# Mutating a Nanobody Interface on the Copper Resistance Protein NlpE

The target is the copper resistance protein NlpE from Flavobacteriaceae, possibly one domain of it. The binder is a nanobody of 119 residues.

Target sequence: MKKILVSALLICGFSSCAQELTCADFKTGEFLIPADSLNAQSFKVTRKDGQQIELDEKGDETLVDIKYKDDCNYILTYNENSKNLDELARYINASGGIRVEVLKIEGDTLTYSGVIENDSLRYEMPGKLVKLK

Starting nanobody sequence: QVQLVESGGGLVQPGGSLRLSCAASGSSAMIETMGWYRQAPGEQRESVASMFIDGTGNYADSVKGRFTISRDNAKNTVALQMNSLKPEDTAVYYCHAKTYGSASTQDYWGQGTQVTVSS

Computed backbone of the complex, before any changes:
């Protein structure tokens, strides 16, 4: 006999659960990567079935594969069929991709840390993903 | 934002040498490529030498064998050793950096340093 009711009912039985997003809510849907001091433009992002399609302001698409360790921890790799696969994308893929950890979710906004790491460097990039309605 | 600070330009006789240096500061963005462009009066700006983050270098044909680019990723610096300088190397030399943010790249430019090769 098992307390499965514990996980589903206790977490989602409150009205604040309907108002609070979790990492799972960012695995599928449509999102925005906003422009900031590191990114000159914004990107529309569609996530479905372990893939991320990034659309820039000119309408150019980049295909990215997502491998989840859990809902809040995953690895991004550039898809080899992406039309925008360039030398940097190949360098990033050869380093094992971008290791992402979700740091916090506030309202519709997920803040994450992305890490690119190999024997020669370790680079950590903060970022945000805004869920669109 | 990334700021690029150049040094090492000046006046030199034909056959002489100069070493240009550039340091990137500011944002902690990953710097994909660092390098040098130049522009002579009445000419378009052109690439001279660049180095990708993995150490792969590229050179314009007109400078191969005379110029050497080097990059220190830990210090975010790039240098250009210019030997056997010719009058046609006279130009304003600009440091360039291409950075990677989480989703896009962005180009940054220094203000330029004059190199004059004249007897």
């Amino acid at each position: 006999m098992k307390k499965i009711l514990v996980s589903a009912l206790l977490i989602c039985g409150f009205s604040s659960c309907a108002q609070e997003l979790t990492c799972a809510d960012f695995k599928t849907g449509e999102f925005l990567i906003p422009a900031d001091s590191l990114n000159a433009q914004s990107f529309k992002v569609t996530r479905k079935d372990g893939q991320q399609i990034e659309l820039d302001e000119k309408g150019d698409e980049t295909l990215v594969d997502i491998k989840y360790k859990d809902d809040c921890n995953y690895i991004l790799t550039y898809n080899e069929n992406s039309k925008n696969l360039d030398e940097l994308a190949r360098y990033i893929n050869a380093s094992g991709g971008i290791r992402v950890e979700v740091l916090k979710i506030e309202g519709d906004t997920l803040t994450y840390s992305g890490v690119i790491e190999n024997d020669s460097l370790r680079y950590e990039m903060p970022g945000k993903l805004v869920k669109l309605k | 934002q990334v700021q690029l600070v150049e040094s090492g330009g000046g006046l030199v006789q034909p056959g002489g040498s100069l070493r240009l240096s550039c340091a990137a500061s500011g944002s902690s963005a990953m710097i994909e490529t660092m390098g040098w462009y130049r522009q002579a009066p009445g000419e378009q700006r052109e690439s001279v030498a660049s180095m990708f983050i993995d150490g792969t270098g590229n050179y314009a044909d007109s400078v191969k064998g005379r110029f050497t680019i080097s990059r220190d990723n830990a210090k975010n610096t790039v240098a250009l050793q210019m030997n056997s300088l010719k009058p046609e190397d006279t130009a304003v030399y600009y440091c360039h950096a291409k950075t990677y943010g989480s989703a896009s790249t962005q180009d940054y430019w220094g203000q330029g340093t004059q190199v004059t090769v004249s007897s």

Both chains are numbered sequentially along the sequence shown, so the nanobody numbers do not follow an antibody numbering scheme.

## The site and the starting interface

The target surface combines three elements. A helix presents Glu87, Leu88, Tyr91 and Ile92. Neighboring strands supply many apolar and aromatic side chains, among them Ile33, Phe43, Tyr78, Ile116, Leu121, Tyr123 and Met125. A loop from Ser37 to Gln41 adds a more polar edge, with Asn39 at its center.

The starting nanobody meets this surface with all three CDRs. In CDR1, Met30 lies against target Ile116 and Tyr123, and Glu32 against Leu88. In CDR2, Phe52 and Ile53 cover the helix side, while Asp54 touches Tyr91 but sits near Glu87, a like charge. In CDR3, Tyr100 hydrogen-bonds to Tyr78 and packs against Leu88, Ile92 and Met125. Ser102 and Ala103 hydrogen-bond to Asn39, and Ala103 and Ser104 touch Phe43.

Both the structures and the effects described here are computer predictions, judged at the modelled interface; nothing has been measured, and real binding is unknown. Each variant is built on the reference, the best design so far, and replaces it only if it is predicted to be better.

## S104A

This mutation removes the hydroxyl of Ser104, near the end of CDR3. Computed binding is about unchanged, and the reference stays. Before the mutation, Ser104 packs against target Phe43; afterward, Ala104 does the same. The hydroxyl makes no listed hydrogen bond here, which probably explains why losing it costs little.

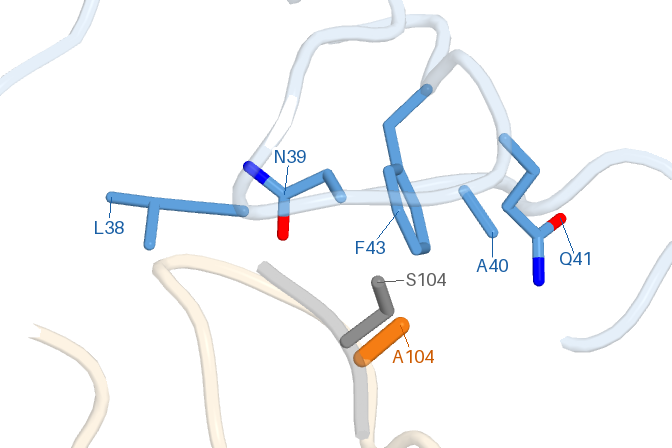
Close-up of S104A near target residues Leu38, Asn39, Ala40, Gln41 and Phe43, with the old side chain gray, the new one orange and the target blue. The close-ups each come from a single predicted structure, whose polar contacts are dashed; the discussion ignores those that don't recur across predictions.

## A29S + M30L + Y100F

Two mutations fall in CDR1 and one in CDR3. Together they weaken the modelled interaction, so the reference is kept. Residue 29 has only slight contact with target Leu38 and Tyr123 in either form. Leu30 trades Ile116 for Leu121, keeps Tyr123 and gains a backbone hydrogen bond to it. Phe100 loses the hydrogen bond to Tyr78 and retains only Leu88 from the earlier packing. Phenylalanine lacks tyrosine's hydroxyl, a likely contributor, but the three effects cannot be separated.

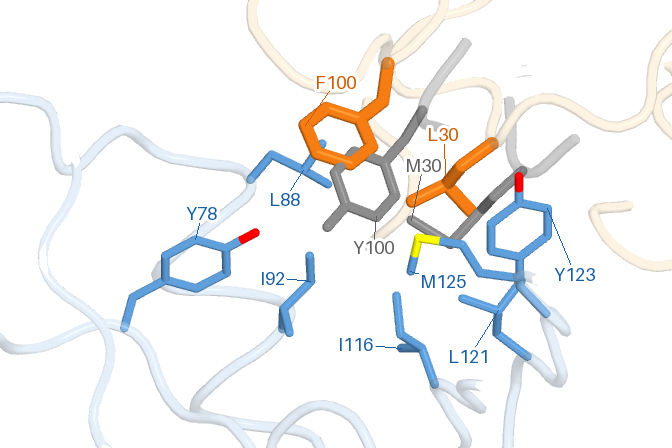
Close-up of Y100F and M30L, with target residues Tyr78, Leu88, Ile92, Ile116, Leu121, Tyr123 and Met125.

## G101E

Here a CDR3 glycine becomes a long, negatively charged residue. The variant is inferior by the score and is not carried forward. Gly101 lightly touches target Leu38, Asn39 and Met125, whereas Glu101 has only a faint contact with Leu38. Neighboring Ala103 also loses its backbone hydrogen bond to Asn39. A plausible reading is that the new charge finds no partner in this largely apolar spot.

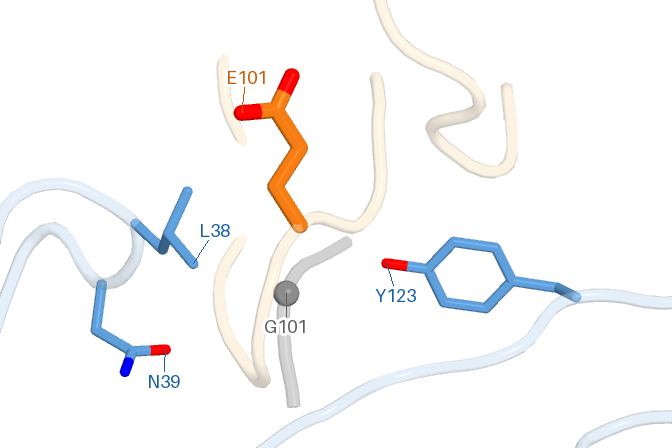
Close-up of G101E, with target residues Leu38, Asn39 and Tyr123.

## S102E

This mutation places a larger, charged side chain at the center of CDR3. It is predicted to diminish binding, and the reference remains in place. Ser102 hydrogen-bonds to target Asn39 through both its backbone and its side chain. For Glu102 the model does not settle on a placement that can be trusted, so its contacts cannot be read. Glutamate's negative charge may suit the nearby apolar residues poorly, but no contact confirms this.

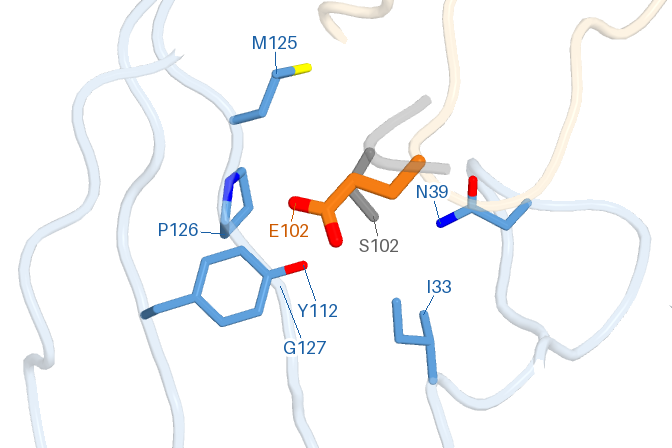
Close-up of S102E laid onto the earlier design's pose, with target residues Ile33, Asn39, Tyr112, Met125, Pro126 and Gly127.

## D54E + Y100H + A103L

One CDR2 mutation joins two in CDR3. Computed binding goes down, and the reference does not change. Glu54 still packs against target Tyr91 and gains a hydrogen bond to Ser120. Leu103 keeps its contacts with Ile33, Phe43 and the Asn39 backbone bond, and also reaches Glu54 of the target. His100, however, loses the hydrogen bond to Tyr78 and the packing on Ile92 and Met125. That loss is the clearest deficit, though the combination does not prove it responsible.

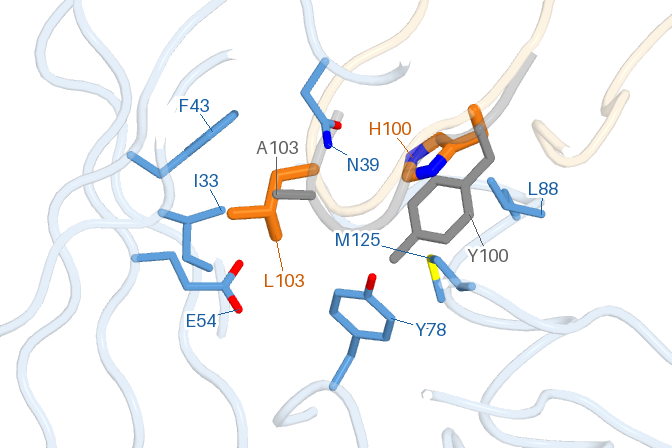
Close-up of A103L and Y100H, with target residues Ile33, Asn39, Phe43, Glu54, Tyr78, Leu88 and Met125.

## S102G

Ser102 now loses its side chain altogether. The modelled interaction gets stronger, and this variant becomes the reference. Both Ser102 hydrogen bonds to target Asn39 disappear, leaving Gly102 with light contacts to Asn39, Tyr78, Ile98 and Met125. In exchange, the backbone of Gly101 bonds to Asn39, and the side chain of Gln106 bonds to the backbone of Ala40. Glycine's flexibility may let the loop settle into this alternative arrangement.

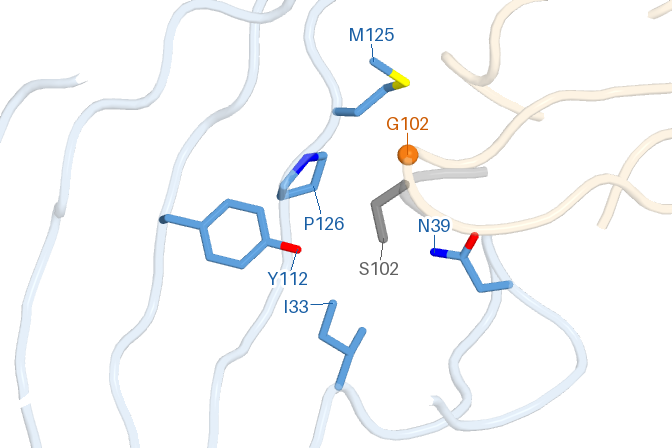
Close-up of S102G, with target residues Ile33, Asn39, Tyr112, Met125 and Pro126.

## I53Y

In CDR2, a branched aliphatic residue gives way to a large aromatic one. The score barely moves, so the reference stays as it is. Ile53 packs against target Tyr91 and Leu121; Tyr53 keeps Leu121 and exchanges Tyr91 for Tyr123. The whole pose shifts. Gln1, Ser27 and Met30 gain contacts, while Met30 gives up Leu88 and Ile116, and Asp54 moves away from Glu87. These gains and losses plausibly offset one another.

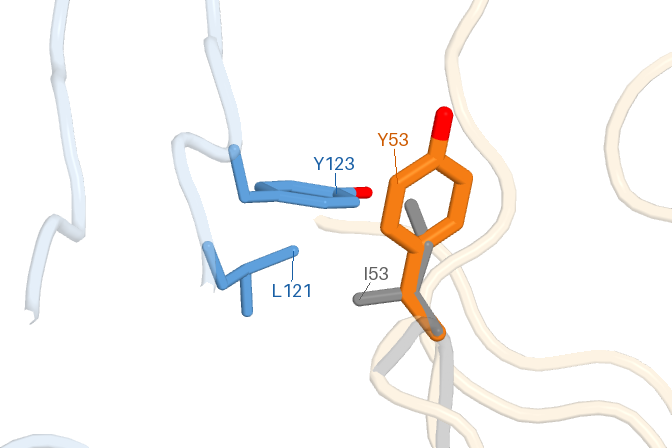
Close-up of I53Y, with the old binder laid onto the new pose and target residues Leu121 and Tyr123.

## A103P

This CDR3 mutation replaces a small, apolar residue with a rigid one. It is superior by the score and becomes the new reference. Ala103 packs against target Phe43 and forms a backbone hydrogen bond to Asn39. Pro103 gives up that bond but covers both Ile33 and Phe43. Met30 also loses its contact with Leu88. The added apolar contact with Ile33 probably helps, and proline's rigidity may as well.

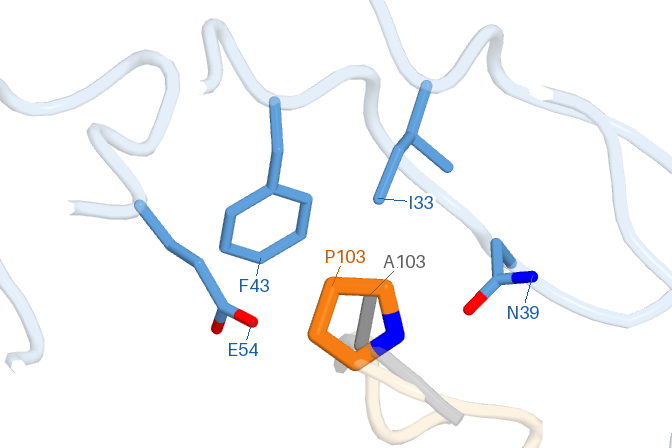
Close-up of A103P, with target residues Ile33, Asn39, Phe43 and Glu54.

## T56S

Thr56, in CDR2, loses only a methyl group. Predicted binding is essentially level, and the reference is retained. The threonine has no steady contact with the target, and Ser56 merely grazes Glu87. With so little contact in either form, a neutral result is unsurprising.

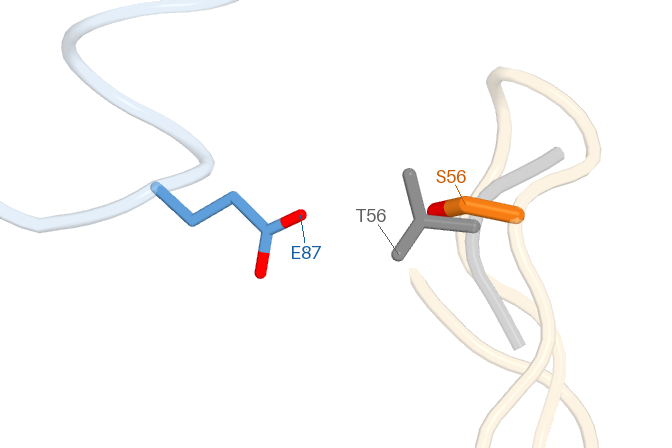
Close-up of T56S, with target residue Glu87.

## A29S + G101L + G102Y

One small CDR1 change accompanies two much larger side chains in CDR3. The trio is predicted to boost binding, and it becomes the reference. Residue 29 still has only slight contact with the target. Leu101 replaces a backbone hydrogen bond to Asn39 with packing on Leu38 and Met125. Tyr102 also loses a backbone bond to Asn39, but packs against Ile33, Glu54, Leu76, Ile98, Tyr112 and Met125, and hydrogen-bonds to Gln52 and Glu54.

Elsewhere, Tyr100 loses Ile98 and Ser104 loses Phe43. Tyrosine can offer both an aromatic ring and a hydroxyl to this mixed surface, a likely advantage, although the gain belongs to the trio.

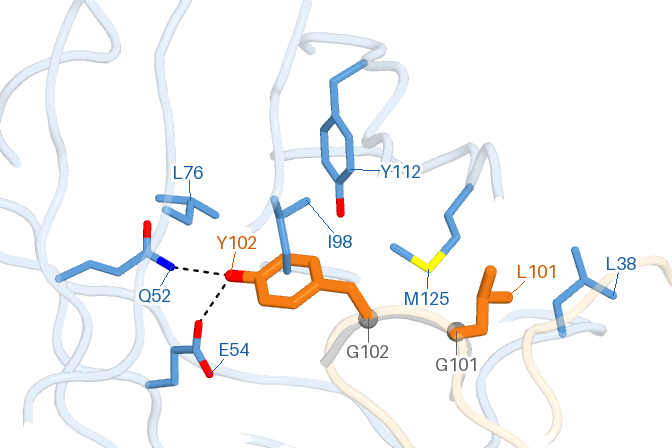
Close-up of G102Y and G101L, with target residues Leu38, Gln52, Glu54, Leu76, Ile98, Tyr112 and Met125.

## T56R

A long, positively charged side chain now enters CDR2. Computed binding hardly changes, and the reference holds. Thr56 only brushes target Glu87, while Arg56 forms a salt bridge with it. Asp54 also loses its close approach to that same glutamate. Both changes look favorable on charge grounds, so the contacts do not explain the absence of a gain.

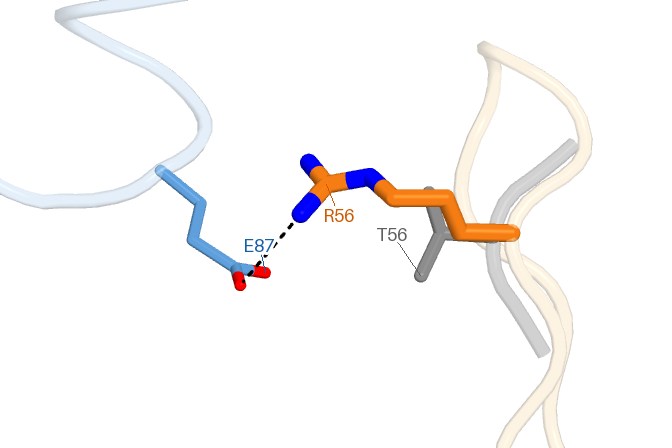
Close-up of T56R, with target residue Glu87.

## E32F + F52L + Y100R

This variant changes one residue in each CDR. The modelled interaction becomes far weaker, and the reference is not replaced. Phe32 gains packing on target Tyr91 and Leu121 while keeping Leu88. Leu52 retains Tyr91 but loses Glu87 and Leu88. Arg100 gives up the tyrosine's contacts, including the bond to Tyr78, for Leu38, Asn39 and a hydrogen bond to the backbone of Pro126.

The pose shifts, and Ile53 loses Tyr91. Putting a positive charge where an aromatic ring met apolar residues probably hurts, but the share of each mutation is unresolved.

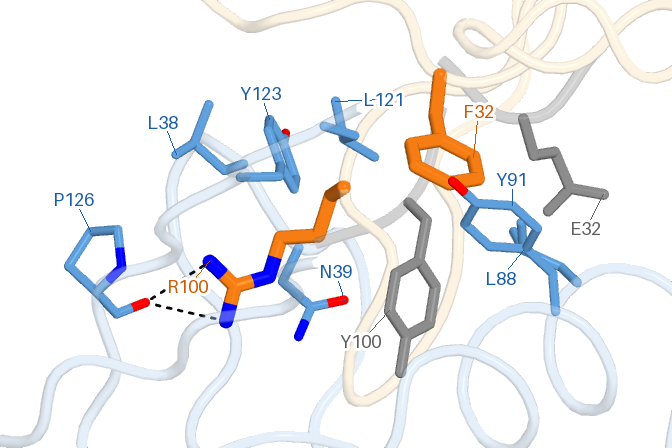
Close-up of Y100R and E32F, with target residues Leu38, Asn39, Leu88, Tyr91, Leu121, Tyr123 and Pro126.

## Y100M

Position 100 is now changed alone, from tyrosine to a flexible, apolar methionine. The variant scores worse, leaving the reference in place. Met100 still packs against target Leu88, Ile92 and Met125, but loses Ile116 and the hydrogen bond to Tyr78. Met30 gains Leu88, while Tyr102 loses Ile33. Apolar bulk alone therefore seems insufficient; the tyrosine hydroxyl's polar contact probably matters too.

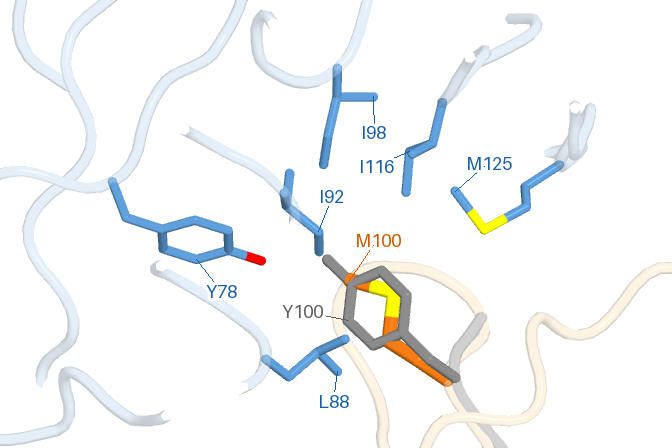
Close-up of Y100M, with target residues Tyr78, Leu88, Ile92, Ile98, Ile116 and Met125.

## L101F

Leu101 gains an aromatic ring in its place. The two versions come out about equal, and the reference is unchanged. Phe101 keeps the packing on target Leu38 and Met125 and adds Pro126. Tyr102 gains a backbone hydrogen bond to Asn39, and Ser104 regains Phe43. Both side chains are apolar and fill the same area, which fits the similar result, though the extra contacts bring no predicted benefit.

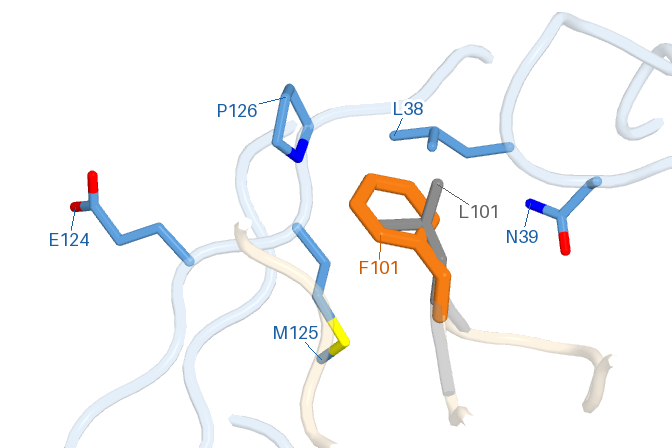
Close-up of L101F, with target residues Leu38, Asn39, Glu124, Met125 and Pro126.

## S28L + M30L + Y102G

Two CDR1 residues become leucine, and Tyr102 in CDR3 returns to glycine. Predicted binding falls sharply, so the reference stands. Leu28 has no steady target contact, and Leu30 adds Leu121 to the existing contact with Tyr123. Gly102 loses the broad packing and both hydrogen bonds of Tyr102, keeping only faint contacts with Asn39 and Met125. Leu101 also loses Met125. The missing tyrosine is the largest visible loss, but the combination does not isolate its effect.

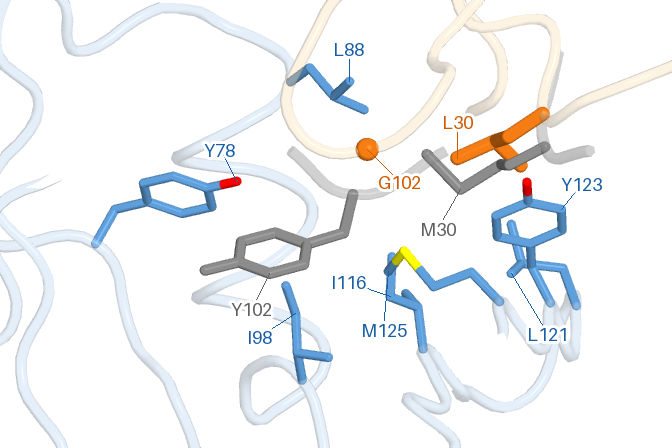
Close-up of Y102G and M30L, with target residues Tyr78, Leu88, Ile98, Ile116, Leu121, Tyr123 and Met125.

## I53E + S104V + T105W

A charge enters CDR2 while two bulkier side chains enter CDR3. Computed binding drops by a large margin, and the reference is kept. Glu53 retains target Leu121 but loses Tyr91. Val104 packs against Asn39 and Phe43 but cannot keep serine's hydrogen bond to Asn39. Trp105 gains packing on Tyr78 and Leu88.

Elsewhere, Met30 gains Tyr91 and Leu101 gains Asn39, but Asp54 loses Tyr91 and Glu32 comes near Asp86, a like charge. A charged residue in place of apolar Ile53 is a plausible problem, though not one isolated here.

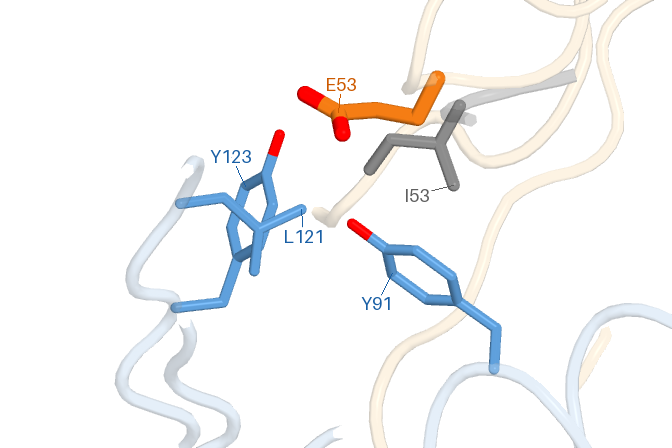
Close-up of I53E, with target residues Tyr91, Leu121 and Tyr123.

## The final design

The best design overall is the reference set by A29S + G101L + G102Y, which also carries A103P. Relative to the start, its mutations are A29S, G101L, S102Y and A103P. Its predicted binding is far better than that of the starting nanobody, and the model is confident in its interface.

Final nanobody sequence: QVQLVESGGGLVQPGGSLRLSCAASGSSSMIETMGWYRQAPGEQRESVASMFIDGTGNYADSVKGRFTISRDNAKNTVALQMNSLKPEDTAVYYCHAKTYLYPSTQDYWGQGTQVTVSS

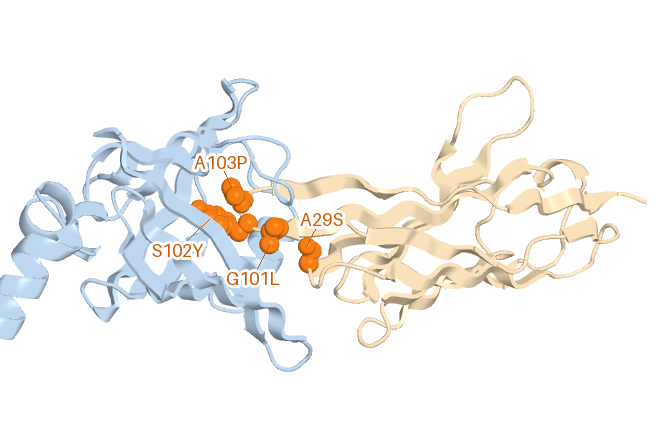
The whole final complex, with the target pale blue, the binder pale orange and the side chains that differ from the start shown as orange spheres.

## What this target wants from a binder

The predictions favor a CDR3 that fills the apolar strand surface while satisfying its polar groups. Position 100 favors tyrosine, which packs near Leu88, Ile92, Ile116 and Met125 and hydrogen-bonds to Tyr78. Methionine alone is worse there, and phenylalanine, histidine and arginine appear only in losing combinations.

At position 102, glycine outscores serine, and tyrosine belongs to the winning trio, where it joins packing to hydrogen bonds with Gln52 and Glu54. Position 101 accepts leucine or phenylalanine about equally beside Leu38 and Met125. Glutamate scores worse at both positions in the starting background. Position 103 favors proline against Ile33 and Phe43; leucine there is untested alone.

In CDR2, position 53 accepts isoleucine or tyrosine near Leu121, while glutamate appears only in a variant that fares far worse. Phe52 covers the helix in the final design, but its replacement is never tested alone. Position 56 tolerates serine and arginine without a predicted gain, so even a new salt bridge to Glu87 is no guarantee of improvement.

Met30 and Glu32 also remain in the final interface, but their replacements occur only in losing combinations, so their individual value stays open. At position 104, alanine is neutral in the starting background, while valine is seen only within a losing trio.

Overall, the predictions favor keeping Tyr100, filling the space around positions 101 to 103 with well-matched side chains, and avoiding acidic residues at 101 and 102. They also advise caution with a charge at 53 or 100, where the evidence comes from combined mutations.